Designing a minibinder against reverse rubrerythrin-1

Target, reverse rubrerythrin-1: MAFADEHVIGVAKGCDEEMIKDLNNHFMGECTEVGMYLAMSRQADREGYPEIAEAFKRYAWEEAEHASRFAELLGDCVWDTKTNLQKRKDAEQGACEDKKRIATRAKALNLDAIHDTVHEMCKDEARHGKGFEGLYNRYFGE

Starting minibinder: QEVSILEILDVADELFARNLDYIYFYDIVEMLSDVDSQEDKTEMLEILQEFLNNSDPDDEELFDRFESLADKIIDAYFEQQ

Folding the sequences together gives this model.
């Protein structure tokens, strides 16, 4: 199940609309739950419940594993590694620019917590994009 | 003497090969390649070489040096965007 089973990538392409819709809905739901559970883990930690915080972290990762399997079945966002690196480098750059826009607006509205949070994420996006570019150049470029 | 990004990348590659958790060091060196600062290149090379040569997992001063430099590099890179 967990090993290089490339034969499942995109097998949902050709299924009826109901099957594809169900897989997409669960893909999105599982992705959403990853963020929710990690936030709830931090809340449990702040309240002094380390066992509960750990459970949320572990379950968040399990939801991420589920989401990755749905992404493979759907085949709309998983390609070969060279292609993935190219696409994600560009995507990280675009995400950084959009987060800059959001942070700038938050600053203008005096929403300091939102500004600070999104601004730091924007720096992470820039770093991710640069990291993907470096990996692409080392393995596939010149 | 002038430090090249290639020298720094060689050290980062060796650290990453030892432990994938050093991916963060590698990311910062990639950003440094676009920030024109020989001072920062010199300091990064010294820090990464010390990580290679130092097996003390509790060297908090070394980690603090790296984090301080990394923040400087990230901010400089971000300001160029």
């Amino acid at each position: 199940m967990a090993f290089a089973d490339e034969h499942v990538i995109g097998v949902a392409k050709g299924c009826d609309e109901e099957m594809i819709k169900d897989l997409n809905n669960h893909f999105m739901g599982e992705c959403t739950e990853v963020g929710m559970y990690l936030a709830m883990s931090r809340q449990a930690d702040r309240e002094g419940y380390p066992e509960i915080a750990e459970a949320f972290k572990r379950y968040a990762w399990e939801e991420a594993e589920h989401a990755s399997r749905f992404a493979e079945l759907l085949g709309d966002c998983v390609w070969d590694t060279k292609t993935n690196l190219q696409k994600r480098k560009d995507a990280e750059q675009g995400a950084c620019e959009d987060k800059k826009r959001i942070a700038t607006r938050a600053k203008a509205l005096n929403l300091d917590a939102i500004h600070d949070t999104v601004h730091e994420m924007c720096k992470d996006e820039a770093r991710h994009g640069k990291g993907f570019e470096g990996l692409y150049n080392r393995y596939f470029g010149e | 003497q002038e430090v090249s990004i290639l020298e720094i990348l060689d050290v980062a590659d060796e650290l990453f090969a030892r432990n994938l958790d050093y991916i963060y060091f590698y990311d910062i060196v990639e950003m440094l390649s676009d920030v024109d600062s020989q001072e920062d290149k010199t300091e990064m090379l010294e820090i990464l070489q010390e990580f290679l040569n130092n097996s003390d997992p509790d060297d908090e001063e070394l980690f603090d040096r790296f984090e301080s430099l990394a923040d400087k590099i990230i901010d400089a890179y971000f300001e160029q965007q």

All structures and effects on binding described here come from computer prediction, not from measurement.

1. In the Phe78→Ile variant, predicted recognition of the target is about the same. An aromatic ring in binder helix 4 gives way to a smaller branched side chain, but neither version docks convincingly, so there are no reliable contacts to compare. The starting design remains the parent sequence.

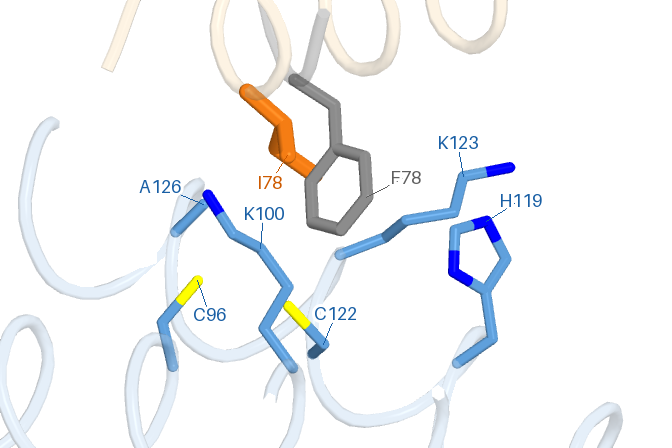
Phe78→Ile, with the old side chain in gray, the new one in orange, and target residues including Lys100, His119, Cys122 and Lys123 in blue. In every panel, a dashed line is a polar contact in that particular model; the text follows the consensus of the predictions, so the two can differ.

2. Tyr26→Ser + Ser33→Asn + Tyr77→Phe makes the binder bind worse in the prediction. Helix 2 loses a ring and gains an amide, while helix 4 loses a hydroxyl. The binder's placement is still uncertain, so contacts cannot explain the decline. None of the replacements is kept.

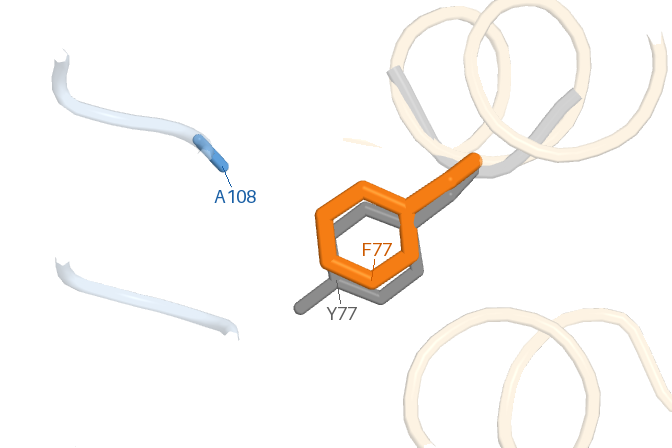
Tyr77→Phe and target Ala108, with the old binder laid onto the new pose.

3. Grafting Phe16→Ile onto the parent sequence loosens its predicted grip on the target. This helix 1 position stays hydrophobic but loses its flat ring. Again neither version has a trustworthy binding mode to interpret, and Phe16 stays.

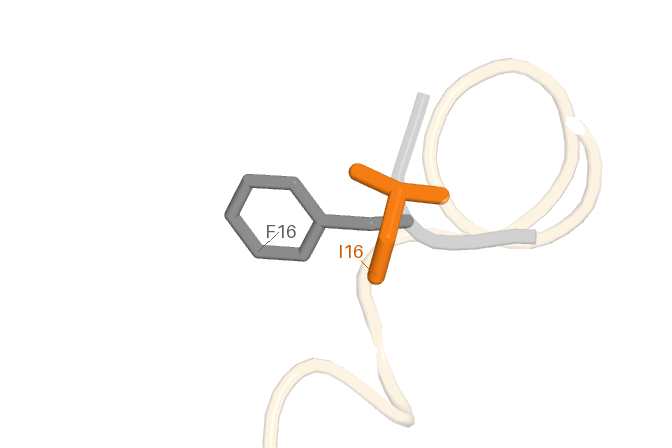
Phe16→Ile, with the old binder laid onto the new pose and no target residue near enough to draw.

4. In the Glu30→Tyr + Met31→Val + Ile47→Val variant, predicted recognition is better. A defined interface now appears. From binder helix 2, Tyr30 lies against target Gly131, Gly134 and Leu135, and Val31 meets target Arg127 and Lys130. Binder Val47, in helix 3, makes no lasting contact. Glycines leave a helix surface open, which plausibly suits a broad ring, although the three effects cannot be separated here. This variant becomes the parent sequence.

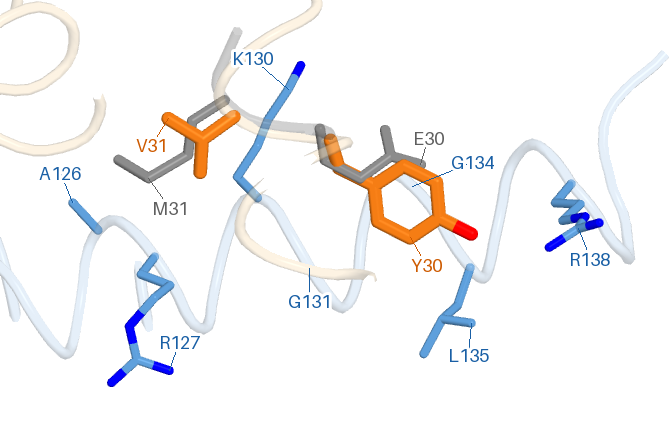
Glu30→Tyr + Met31→Val beside target Arg127, Lys130, Gly131, Gly134 and Leu135.

5. Asp13→Leu + Tyr26→Arg + Tyr30→Met is predicted to make binding far worse, and the defined interface disappears. Binder Asp13, in helix 1, loses the charge that paired with target Arg138. Binder Tyr26, which grazed that arginine, becomes positive itself, and position 30 gives up the ring that covered the target's glycines. Any of these could contribute, and all are discarded.

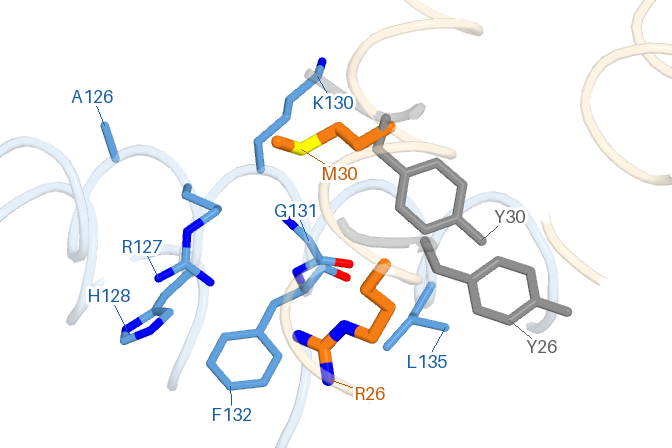
Tyr30→Met + Tyr26→Arg near target Arg127, Lys130, Gly131 and Leu135, with the variant laid onto the earlier design's pose.

6. Adding Tyr26→Phe + Glu46→Ala + Phe78→Ile to the parent sequence improves its modelled grip. The binder shifts, and its Phe26 settles against target Gly134, Leu135 and Arg138, where tyrosine only brushed the arginine. Binder Ile78 still meets target Lys100, Cys122 and Lys123, leaves His119, and adds a backbone hydrogen bond to Lys100. Position 46, in helix 3, has no persistent contact before or after.
Elsewhere, binder Phe16 gains target Leu135 and Arg138, and binder Tyr24 gains target Arg127. Binder Tyr30 leaves target Gly131 and Leu135, and binder Val31 leaves target Arg127. The two phenylalanines appear to form a shared hydrophobic patch, but the gain belongs to the replacements as a set, and all three are carried forward.

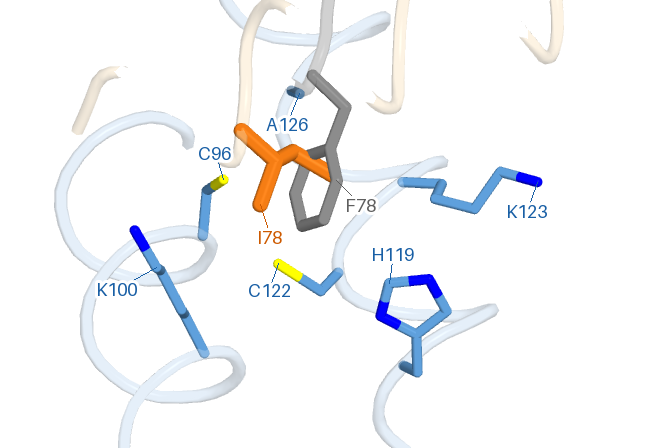
Phe78→Ile beside target Lys100, His119, Cys122 and Lys123.

7. In the Phe16→Leu variant, computed recognition is poorer. The binder's ring rested on target Leu135 and Arg138, whereas leucine holds no steady contact. Binder Tyr30 also loses a hydrogen bond to target Asn137. Since isoleucine did not help either, position 16 seems to need the reach of a ring as well as hydrophobicity. Phe16 is retained.

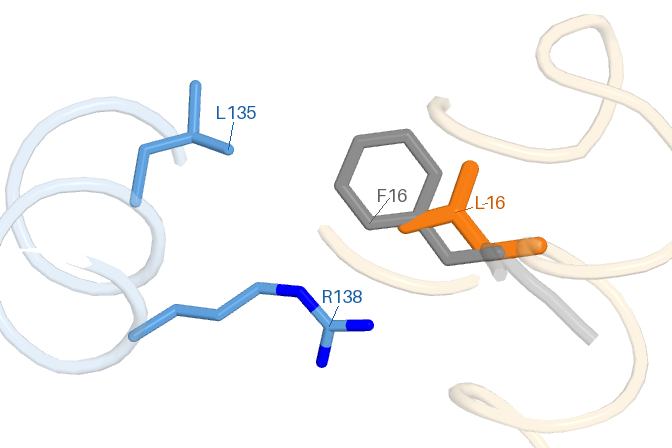
Phe16→Leu beside target Leu135 and Arg138.

8. Phe26→Tyr makes the binder bind far worse in the model. One added hydroxyl turns close packing against target Gly134, Leu135 and Arg138 into an uncertain placement. That polar group may be hard to accommodate in the snug site. The binder did dock with Tyr26 before the shift in variant 6, so the penalty probably depends on context. Phe26 stays.

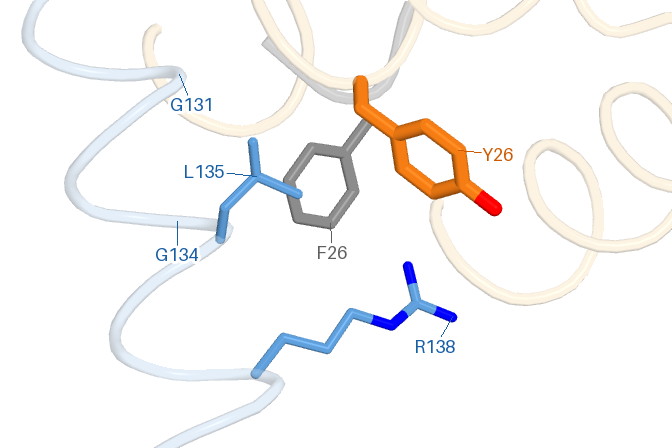
Phe26→Tyr beside target Gly131, Gly134, Leu135 and Arg138.

9. Introducing Ile74→Pro greatly loosens the predicted grip. Binder Ile74 leaned on target Lys123 from helix 4, and the variant has no reliable docking. Proline cannot donate a backbone hydrogen bond, so it likely distorts the helix as well as removing that contact. The parent sequence is unchanged.

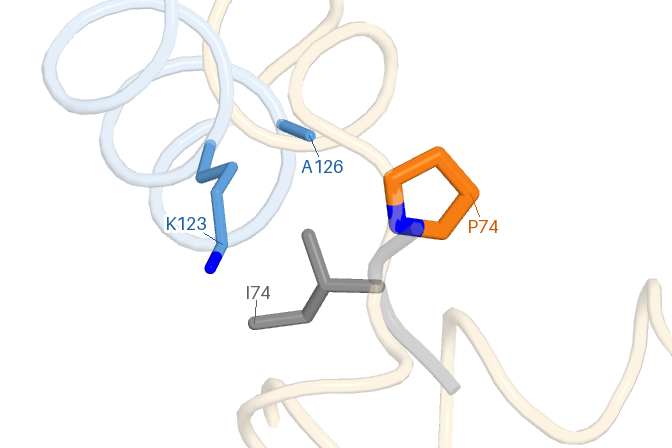
Ile74→Pro near target Lys123 and Ala126, with the variant laid onto the earlier design's pose.

10. In the Ile23→Thr + Phe26→Met + Ile74→Val variant, predicted recognition is poorer. In binder helix 2, Thr23 gives up isoleucine's contact with target Leu135, and Met26 merely skims target Arg138. Binder Phe16 loses both its partners, and binder Asp27 leaves target Gly131. Binder Val74 still touches target Lys123, as Asp75 now does, while binder Asp71 sits near the like-charged target Glu120. Erosion of the hydrophobic patch is a likely cause, and the set is dropped.

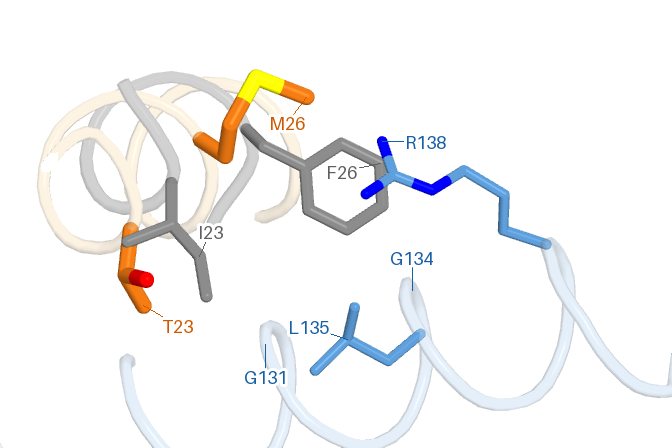
Phe26→Met + Ile23→Thr beside target Gly131, Gly134, Leu135 and Arg138.

11. Tyr30→Thr is expected to make the binder bind worse. The tyrosine spanned target Lys130, Glu133 and Gly134 and hydrogen-bonded to Asn137. Threonine reaches only Lys130 and Gly134. A small branched side chain probably covers this open surface less well than a ring, and Tyr30 is kept.

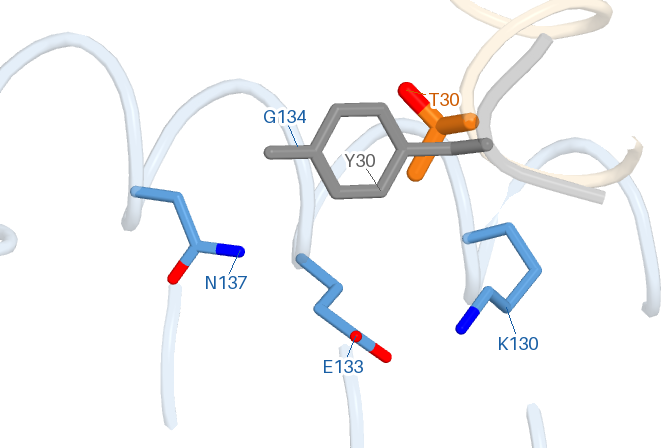
Tyr30→Thr beside target Lys130, Glu133, Gly134 and Asn137.

12. Grafting Ile23→Leu onto the parent sequence improves its predicted grip. The contacts do not explain why: leucine touches target Leu135 more lightly than isoleucine did, and binder Tyr30 loses its contact with target Glu133 and its bond to Asn137. That bond is thus apparently dispensable. Leucine's greater preference for helices may help. Leu23 joins the parent sequence.

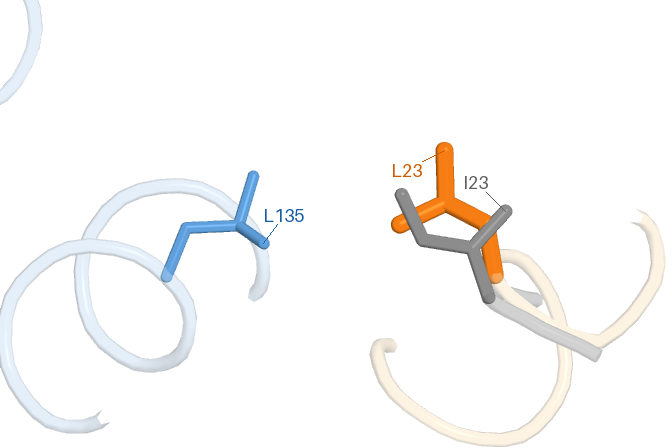
Ile23→Leu beside target Leu135.

13. In the Asp71→Val variant, modelled recognition is far poorer. Binder Asp71, in helix 4, formed a salt bridge with target Lys123, and with valine there the binder finds no dependable position. The charge pair probably helps anchor this helix, though valine's weak helix preference could also matter. Asp71 remains.

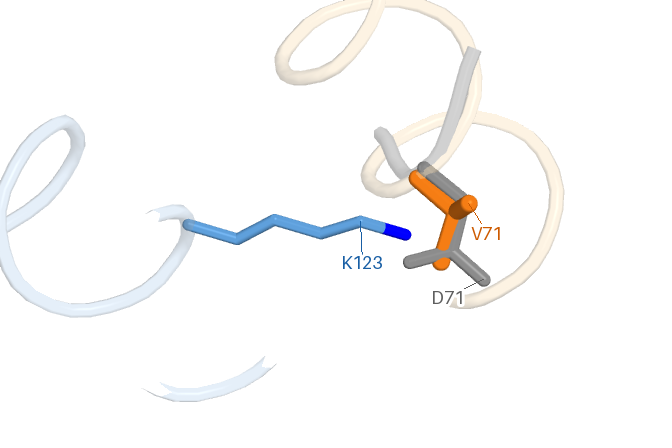
Asp71→Val beside target Lys123.

14. Asp75→Glu makes the binder bind better in the prediction. Glutamate keeps the hydrogen bond from helix 4 to target His119, and now also nestles against His119 and Lys123 and forms a salt bridge with the lysine. Binder Glu79 gains a backbone hydrogen bond to target Lys100, while binder Ile78 stops packing against that residue. The extra methylene seems to give enough useful reach to outweigh a close approach to the negative target Glu120. Glu75 is carried forward.

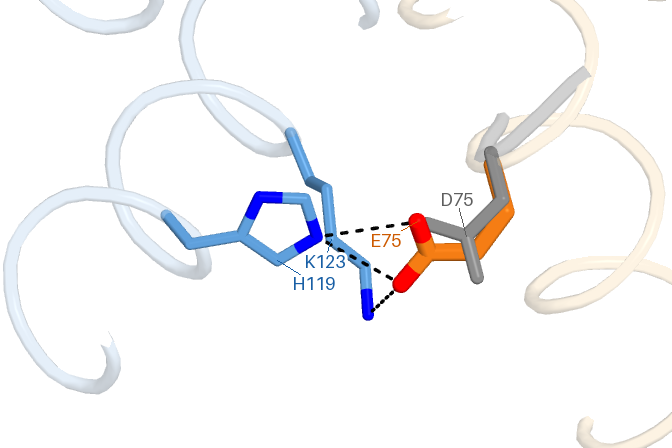
Asp75→Glu beside target His119 and Lys123.

15. Adding Tyr30→Glu + Val31→Met + Glu75→Asp loosens the computed grip. Binder Glu30 meets target Lys130 and Gly134 but not Glu133, which the ring reaches in the current parent sequence. Binder Asp75 keeps only the salt bridge to target Lys123. Binder Met31 extends from target Lys130 to Ala126 and Arg127, yet binder Phe26, Asp27 and Ile28 lose target Arg138, Gly131 and Arg127, respectively. The decline agrees with variants 11 and 14 and leaves methionine's own effect unresolved. None is adopted.

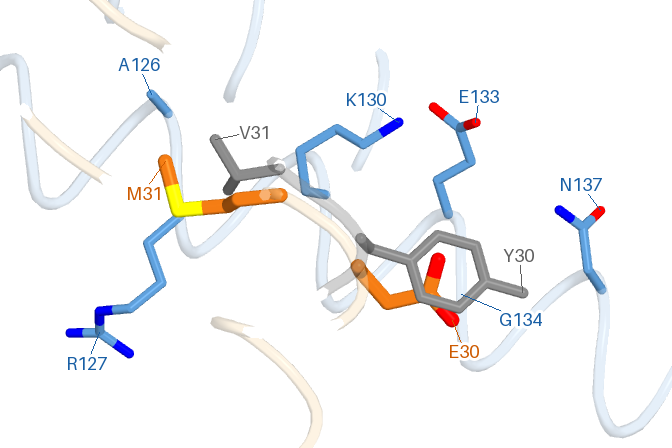
Tyr30→Glu + Val31→Met beside target Ala126, Arg127, Lys130, Glu133 and Gly134.

16. In the Phe16→Asp + Glu75→Leu + Ile78→Glu variant, predicted recognition is far poorer, with no credible docking left. The binder loses its ring against target Leu135 and Arg138, its acid beside target His119 and Lys123, and its hydrophobic contact with target His119 and Cys122. Each replacement reverses the polarity of a contact residue, so the cause may be shared. The parent sequence stands.

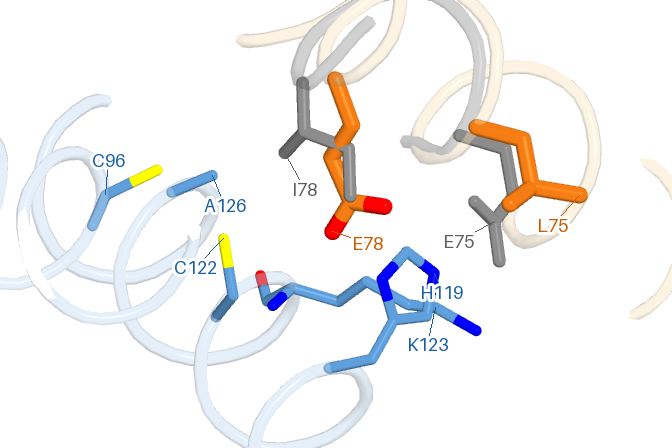
Ile78→Glu + Glu75→Leu near target His119, Cys122 and Lys123, with the variant laid onto the earlier design's pose.

17. Ala17→Glu + Tyr24→Phe + Tyr77→Trp is predicted to make binding far worse. Binder Glu17, in helix 1, forms a salt bridge with target Arg138, which alanine hardly reached, and binder Phe24 keeps the contact with target Arg127. Binder Trp77 still lies on target Ala126 and Lys130 but loses tyrosine's hydrogen bond to Gln93.
Nearby, binder Gln81 loses its bond to target Gln93, and binder Glu79 its bond to target Lys100. Binder Ile78 regains packing against target Lys100, and binder Glu75 moves away from target Glu120. The lost hydrogen bonds may matter, but they only partly explain so large a drop. The set is discarded.

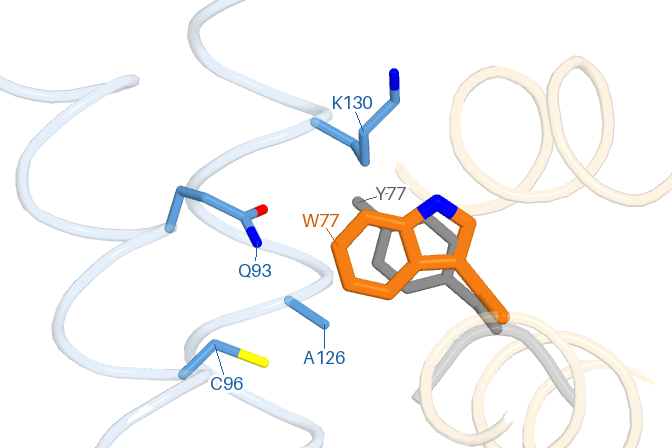
Tyr77→Trp beside target Gln93, Cys96, Ala126 and Lys130.

The best design overall is variant 14, which has a confidently modelled interface and is predicted to bind far better than the start. It carries Ile23→Leu + Tyr26→Phe + Glu30→Tyr + Met31→Val + Glu46→Ala + Ile47→Val + Asp75→Glu + Phe78→Ile.

Final minibinder: QEVSILEILDVADELFARNLDYLYFFDIVYVLSDVDSQEDKTEMLAVLQEFLNNSDPDDEELFDRFESLADKIIEAYIEQQ

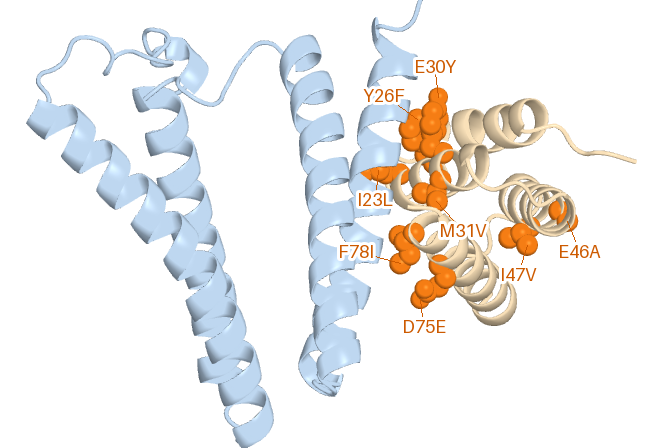
The final complex, with the target in pale blue, the binder in pale orange, and side chains that differ from the start as orange spheres.

For this target, the predictions favor aromatic rings over its glycine-rich, hydrophobic patch: binder Phe16 and Phe26 around target Leu135 and Arg138, and binder Tyr30 across target Lys130 and Gly134. Leucine is preferred to isoleucine at neighbouring binder position 23.

They also favor acids facing the target's positive residues, most clearly binder Asp71 and the longer Glu75 at target Lys123. Binder Asp13, Asp27 and Asp34 pair with target Arg138, Arg127 and Lys130, respectively, though none was tested alone. Binder Tyr24, Ile28, Val31, Ile74 and Ile78 supply further packing, and Tyr77 through Gln81 make hydrogen bonds to target Gln93 and Lys100.

The predictions argue against replacing the rings at binder positions 16 and 30 with smaller side chains, adding a hydroxyl at 26, placing proline at 74, or trading the acid at 71 for valine.